Side-chain replacements in a minibinder against a Euzebya SnoaL-like domain-containing protein

Target sequence: MPDSPASEPRPTNPRATVEAYFAAVNARDFDALAALFAEDATFSPVGSRDRQGRADIAAYYPPLLAGFERGTDTPTRISVADRVVTVEIGFEGRTVGGADIAFDAVDVFDIDEDGHIARLSLWYDTRDVARQVRAANG

Starting minibinder, 78 residues: EGLIALLVAQVFPDADAYEAARRLDKDMASSGDREFLRRKARKLLKRLKNVADKAKDPEKMRKWYKVIKDYLSHELGL

In silico complex, binder last:
């Protein structure tokens, strides 16, 4: 048996935090999602203003996701470099207006030593998405 | 494309509403006049409400109208 327990910090694995993020988004668990961000986190979603702070960031998700009758972000490639996690994502879903939408995105996460998201940027082709939505509506 | 235009386009087929949303997205990026932005947002919301009330499925459309209203209220303090 070990002579002494290892006394080491137990930072959350950056990949684990990112996996929890996608689980929360896909489950539409907005409380769990908000809790993953550091209190002073920053967030840069393409097509919308930059956001600062957990509460400001968390407010981004409900109106966007409410527009989808169903929608799933599927990580298709995860690259980890130290505490930066880059994720290629395939989105597939259907808007409440009846449009089937599919597009690719990239999220870049900076995970702090406590295992929280300190910075997140989202990148995708907003014109392509708008075109898909508008074409289905007429 | 801005987020307001995308939210409108997801449910509302009205081309005038979509264009008004696109202009509001641009104005929010370029104007510091918050009361001007609030007036434009209220006009957009009035148009969306009228469209929703006349739709074939008004309950679904009013639910979506409320999502957009709540978002704009958060952004602009309506």
């Amino acid at each position: 048996m070990p002579d002494s327990p290892a006394s080491e910090p137990r930072p959350t694995n950056p990949r684990a935090t990112v996996e929890a993020y996608f689980a929360a988004v896909n489950a539409r668990d907005f409380d769990a999602l908000a809790a993953l961000f550091a209190e002073d986190a920053t967030f840069s979603p393409v097509g919308s203003r930059d956001r600062q702070g957990r509460a400001d960031i968390a407010a981004y998700y409900p109106p966007l996701l409410a527009g989808f009758e169903r929608g799933t972000d599927t990580p298709t490639r995860i690259s980890v470099a130290d505490r930066v996690v880059t994720v290629e994502i395939g989105f597939e879903g259907r808007t409440v207006g009846g449009a089937d939408i599919a597009f690719d995105a990239v999220d870049v996460f900076d995970i702090d030593e406590d295992g929280h998201i300190a910075r997140l940027s989202l990148w995708y082709d907003t014109r392509d998405v708008a075109r898909q939505v508008r074409a289905a509506n007429g | 494309e801005g987020l307001i235009a995308l939210l409108v386009a997801q449910v509302f087929p009205d081309a005038d509403a979509y264009e008004a949303a696109r202009r509001l997205d641009k104005d929010m990026a370029s104007s510091g006049d918050r009361e001007f932005l609030r007036r434009k947002a209220r006009k957009l919301l009035k148009r969306l409400k009228n469209v929703a009330d006349k739709a074939k499925d008004p309950e679904k459309m009013r639910k979506w109208y409320k999502v957009i209203k709540d978002y704009l209220s958060h952004e602009l303090g309506l």

The site on the SnoaL-like protein included two helical stretches, one bearing Tyr60, Pro63 and Gly67 and the other running from Thr126 to Asn137, together with loops around Arg49 and Val96. The starting binder engaged it mainly through its N terminus and helices 1 and 4. All structures and effects on binding described here were predicted computationally, not measured. Each variant was made from, and compared with, the best design so far, termed the incumbent.

(1) Pro13→His, in the loop after binder helix 1, was predicted to weaken binding. The proline had rested against target Asn137, whereas the variant could not be placed on the target with confidence. Proline restricts its own backbone, so the replacement may have loosened the loop as well as altering that contact.

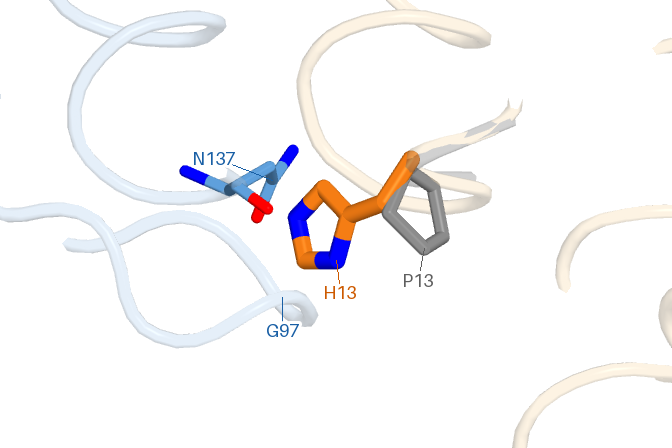
Pro13→His, with the variant superposed on the earlier pose, showing the old side chain in gray, the new one in orange and target Gly97 and Asn137 in blue. Throughout, dashed lines are the polar contacts of just the one model drawn; the discussion ignores those that don't recur across predictions.

(2) With Glu1→Tyr/His74→Val, predicted binding was weaker. Binder Glu1 had made a backbone hydrogen bond to target Thr126 and lain against Thr126, Arg127 and Ala130, while binder His74, in helix 4, had touched target Ala59. No reliable pose emerged, and the effects of the two replacements could not be separated.

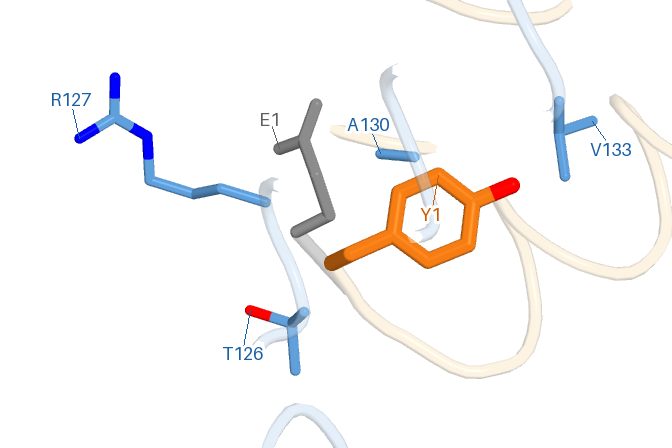
Glu1→Tyr beside target Thr126, Arg127, Ala130 and Val133.

(3) Leu6→Phe, in binder helix 1, was predicted to strengthen binding and was carried forward. Leucine had contacted target Val129 and Ala130; phenylalanine instead reached Leu64, Gly67, Phe68 and Val133. The larger ring probably filled the hydrophobic space between the target's two helical stretches more fully. Binder Leu3 also shifted from target Gly47 and Ser48 to Leu64, giving up a backbone hydrogen bond.

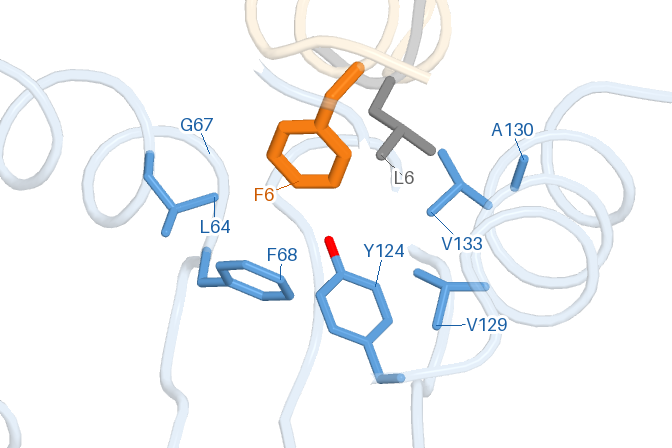
Leu6→Phe among target Leu64, Gly67, Phe68, Val129 and Val133.

(4) Met28→Asp/Glu75→Ile was predicted to be strongly deleterious. Met28, in binder helix 2, had only grazed target Arg49, but Glu75, in binder helix 4, had formed a salt bridge with it. The variant's placement was uncertain. Loss of the charge pair was a plausible cause, although the new aspartate could also have contributed.

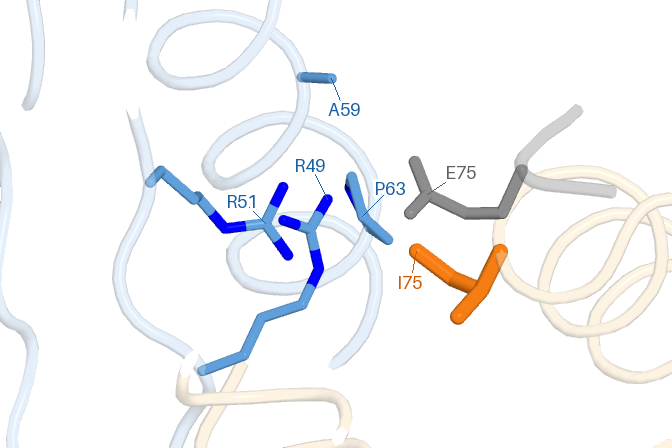
Glu75→Ile, with the variant overlaid on the earlier pose, near target Arg49, Arg51, Ala59 and Pro63.

(5) Predicted binding was weaker for Glu1→Asn/Tyr18→Thr. In the incumbent, Glu1 lay against target Ala130, and Tyr18, in binder helix 2, against target Arg134. The shorter side chains may have reached this target helix less well, but with no dependable pose and two simultaneous changes, neither could be singled out.

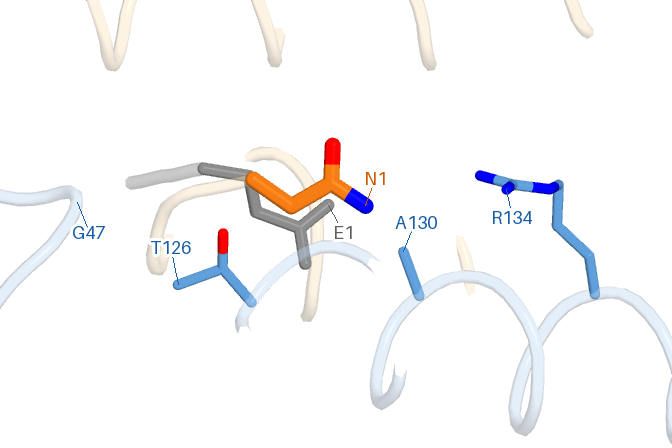
Glu1→Asn with target Gly47, Thr126, Ala130 and Arg134.

(6) Phe12→Tyr/Ala29→Met was predicted to be beneficial, and both replacements joined Phe6 in the incumbent. Binder loop residue 12 made only marginal contact with target Asn137 before and after. In binder helix 2, Ala29 had touched target Arg49, whereas the longer methionine lay along Gly47 and Ser48. Elsewhere, binder Glu1 gained contact with target Thr126, binder Gln10 met target Gly67, and binder Lys60 formed a hydrogen bond to the backbone of target Val96. The gain may have reflected better overall seating and could not be assigned to either replacement alone.

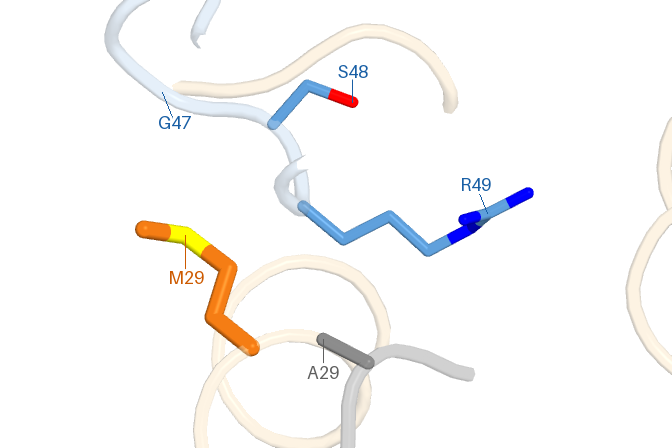
Ala29→Met alongside target Gly47, Ser48 and Arg49.

(7) Val11→Phe, at the end of binder helix 1, was predicted to weaken binding. Valine had brushed target Asn137; phenylalanine found no consistent partner, and neighbouring binder Gln10 lost its contact with target Val96. In contrast to position 6, this position apparently offered no recess for an aromatic ring.

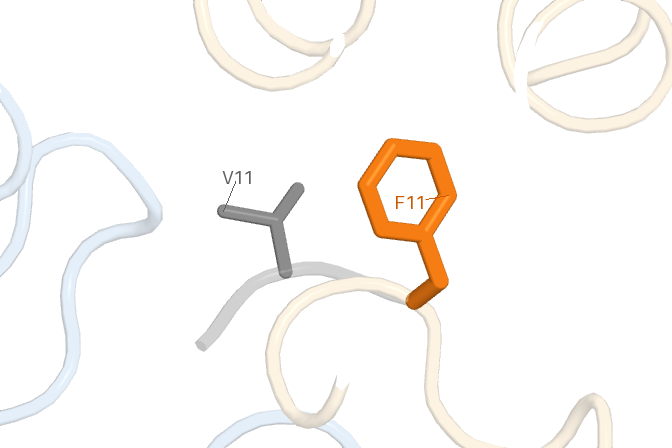
Val11→Phe, with the old binder superposed on the new pose and no target residue near enough to draw.

(8) Lys60→Ser made predicted binding much weaker. From binder helix 4, the lysine had donated a hydrogen bond to the backbone of target Val96, whereas serine kept no stable contact with the target. Its hydroxyl can also donate a hydrogen bond, but the side chain was probably too short to span the gap.

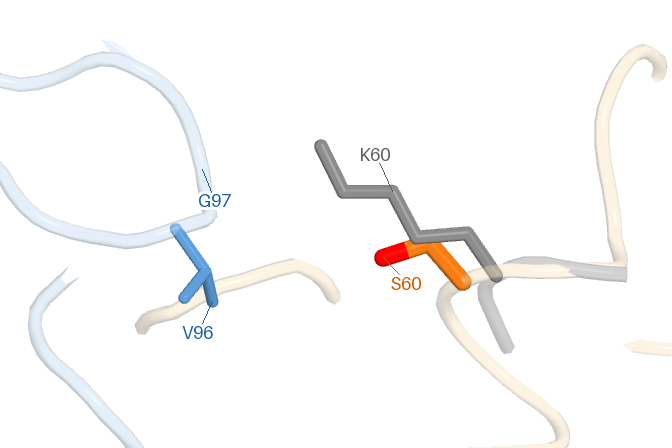
Lys60→Ser opposite target Val96 and Gly97.

(9) Gln10→His, in binder helix 1, was predicted to be highly deleterious. Glutamine had fitted against target Gly67, Thr95 and Val96, and the variant had no well-defined binding mode. A rigid imidazole may have been unable to follow the path of the slender, flexible glutamine between the target's helix and loop.

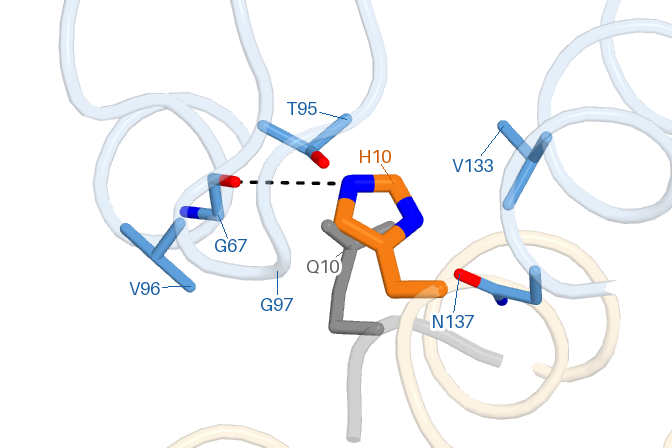
Gln10→His amid target Gly67, Thr95, Val96 and Gly97.

(10) Glu75→Arg was predicted to weaken binding greatly. Binder Glu75 had formed salt bridges with target Arg49 and Arg51, despite lying near the like-charged target Asp56. The variant could not be positioned reliably. Reversing the charge presumably turned attraction to the arginines into repulsion, outweighing any benefit near the aspartate.

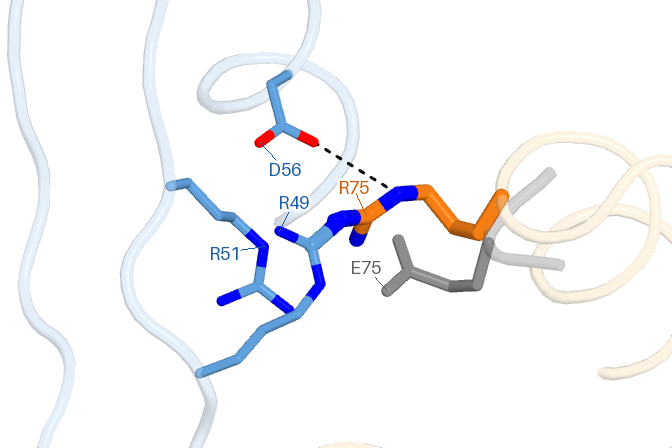
Glu75→Arg with target Arg49, Arg51 and Asp56.

(11) His74→Asn was predicted to be roughly neutral, and the incumbent kept its histidine. That residue had leaned on target Ala59 from binder helix 4, while asparagine made no persistent contact. The contact with Ala59 therefore appeared to contribute little.

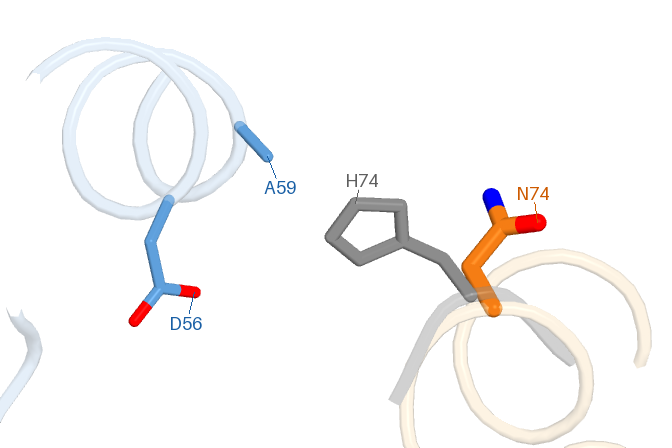
His74→Asn near target Asp56 and Ala59.

(12) For Glu75→Trp, predicted binding was far weaker. The replacement removed the binder carboxylate that had paired with target Arg49 and Arg51, and no trustworthy pose was obtained. Although an indole can stack on arginine, this result, with variants 4 and 10, suggested that the patch called for negative charge.

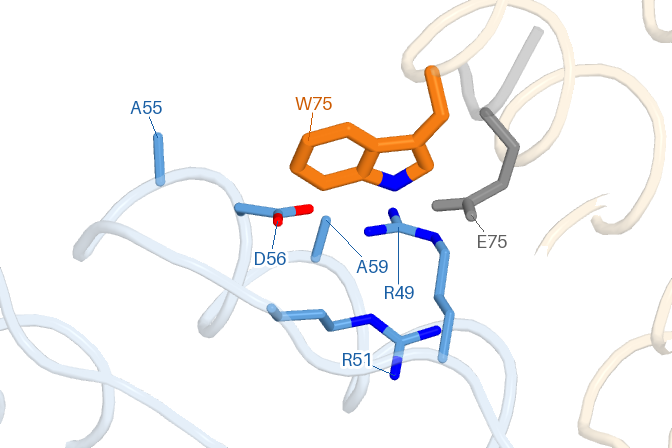
Glu75→Trp beside target Arg49, Arg51, Asp56 and Ala59.

(13) Tyr18→Asp was predicted to weaken binding substantially. The binder tyrosine had lain against target Arg134, and the variant's orientation was unresolved. Aspartate might seem a natural partner for arginine, but it probably lacked the reach and broad surface of the ring. It is also a poor helix former and may have unsettled binder helix 2.

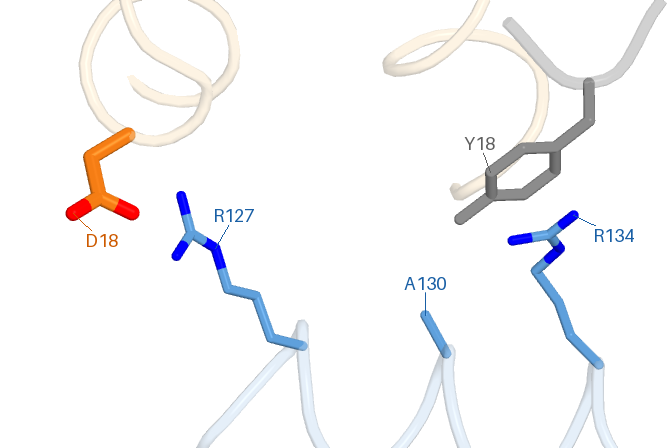
Tyr18→Asp, with the variant aligned to the earlier pose, near target Arg127, Ala130 and Arg134.

(14) Gly2→Phe/Tyr18→Trp was predicted to be strongly deleterious. Binder Gly2 had scarcely reached target Gly47; phenylalanine formed a hydrogen bond with it, backbone to backbone, and covered target Thr126, Val129 and Ala130. Binder Trp18 retained the contact with target Arg134. However, binder Glu1 lost its hydrogen bond to target Thr126 and its packing there and at Ala130. The new phenyl ring may have displaced a more useful interaction, although a cost from the tryptophan could not be excluded.

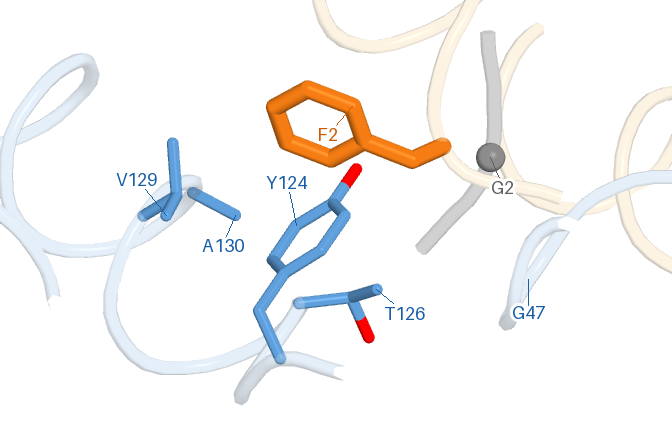
Gly2→Phe among target Gly47, Thr126, Val129 and Ala130.

(15) Trp64→Arg, in binder helix 4, was predicted to strengthen binding greatly and entered the incumbent. Tryptophan had spread over target Ala66, Gly67 and Val96, whereas arginine formed a hydrogen bond to the backbone of target Pro63. A flexible donor may have suited this surface better than a bulky ring and allowed binder helix 1 to settle. Consistent with that, binder Leu3 regained its backbone hydrogen bond with target Gly47 and its contact with Ser48, and binder Phe6 reached target Val129. In exchange, binder Leu3, Phe6 and Gln10 lost contact with target Leu64, Gly67 and Val96, respectively.

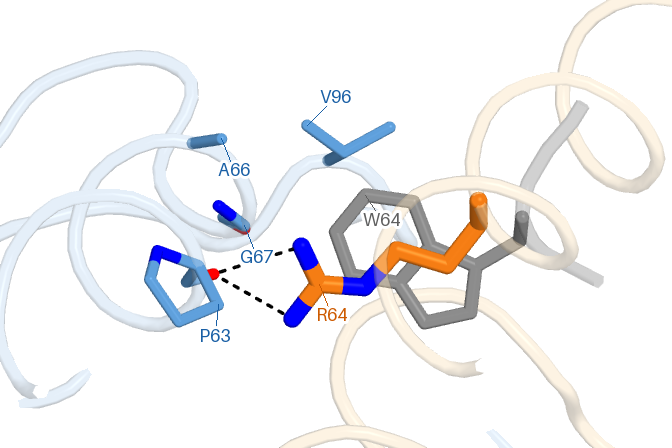
Trp64→Arg facing target Pro63, Ala66, Gly67 and Val96.

(16) Predicted binding was much weaker after Gln10→Leu. In the incumbent, Gln10 made a hydrogen bond to the backbone of target Leu64 and a main-chain hydrogen bond with target Gly97. Leucine kept the packing on target Gly67 and Thr95 and added Phe68 and Val133, but made neither bond, and binder Phe6 lost contact with target Phe68. Together with variant 9, this suggested that both the shape and the amide of glutamine mattered.

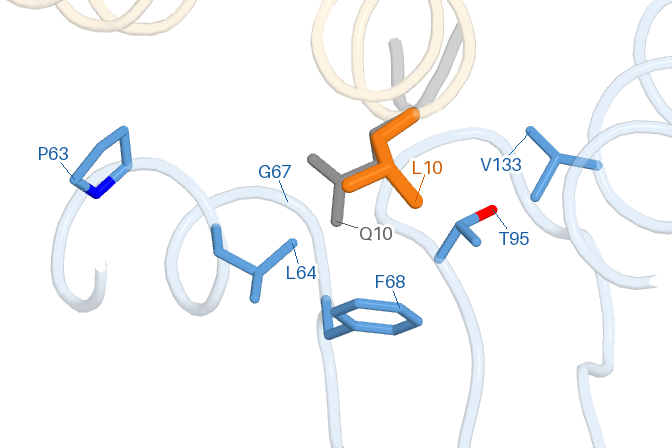
Gln10→Leu surrounded by target Leu64, Gly67, Phe68, Thr95 and Val133.

(17) Glu1→Tyr, now made alone, was predicted to be highly deleterious. Tyrosine preserved the backbone hydrogen bond to target Thr126 and the contact with Ala130, but no longer packed against Thr126 or Arg127. Binder Leu3 moved from target Gly47, Ser48 and Tyr60 to Pro63 and Leu64. An acidic residue near target Arg127 may have helped hold the binder's N terminus in place, a reading compatible with variants 2 and 5.

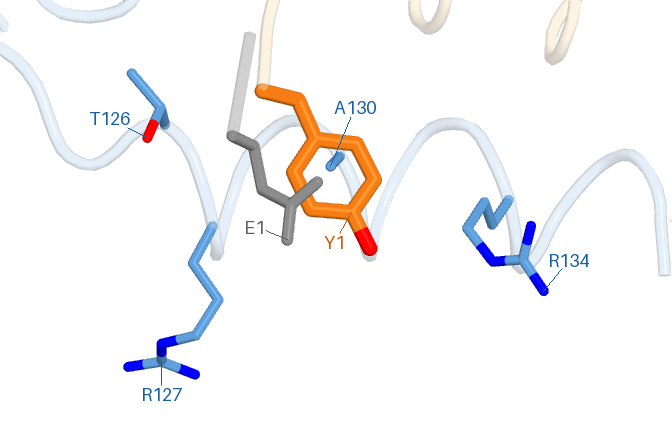
Glu1→Tyr next to target Thr126, Arg127, Ala130 and Arg134.

The best design overall was variant 15, which carried Leu6→Phe/Phe12→Tyr/Ala29→Met/Trp64→Arg. Its interface was modelled with confidence, and its predicted binding was far stronger than that of the starting design.

Final sequence: EGLIAFLVAQVYPDADAYEAARRLDKDMMSSGDREFLRRKARKLLKRLKNVADKAKDPEKMRKRYKVIKDYLSHELGL

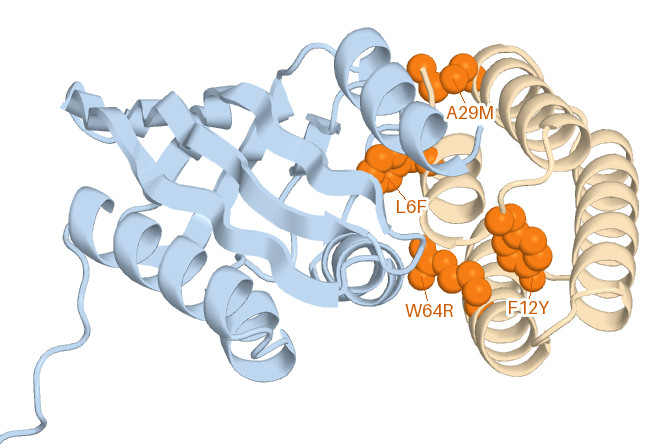
The final complex, with the target in pale blue, the binder in pale orange and side chains that differ from the start as orange spheres.

For this target, the predictions favored an aromatic ring at binder position 6, set among target Leu64, Phe68, Val129 and Val133, with polar anchors around it. On the binder, these were glutamine at 10 and arginine at 64 for hydrogen bonds to the target backbone, a long lysine at 60 reaching target Val96, and glutamates at 75, facing target Arg49 and Arg51, and at 1, beside target Thr126 and Arg127. They also favored keeping binder Pro13 against target Asn137 and binder Tyr18 against target Arg134. Binder Tyr12 and Met29 were supported only as a pair, and position 74 tolerated asparagine. The predictions disfavored removing or reversing the charge at binder position 75, shortening residue 18 or 60, adding a ring at 1 or 11, and trading the hydrogen bonds of Gln10 for extra hydrophobic contact.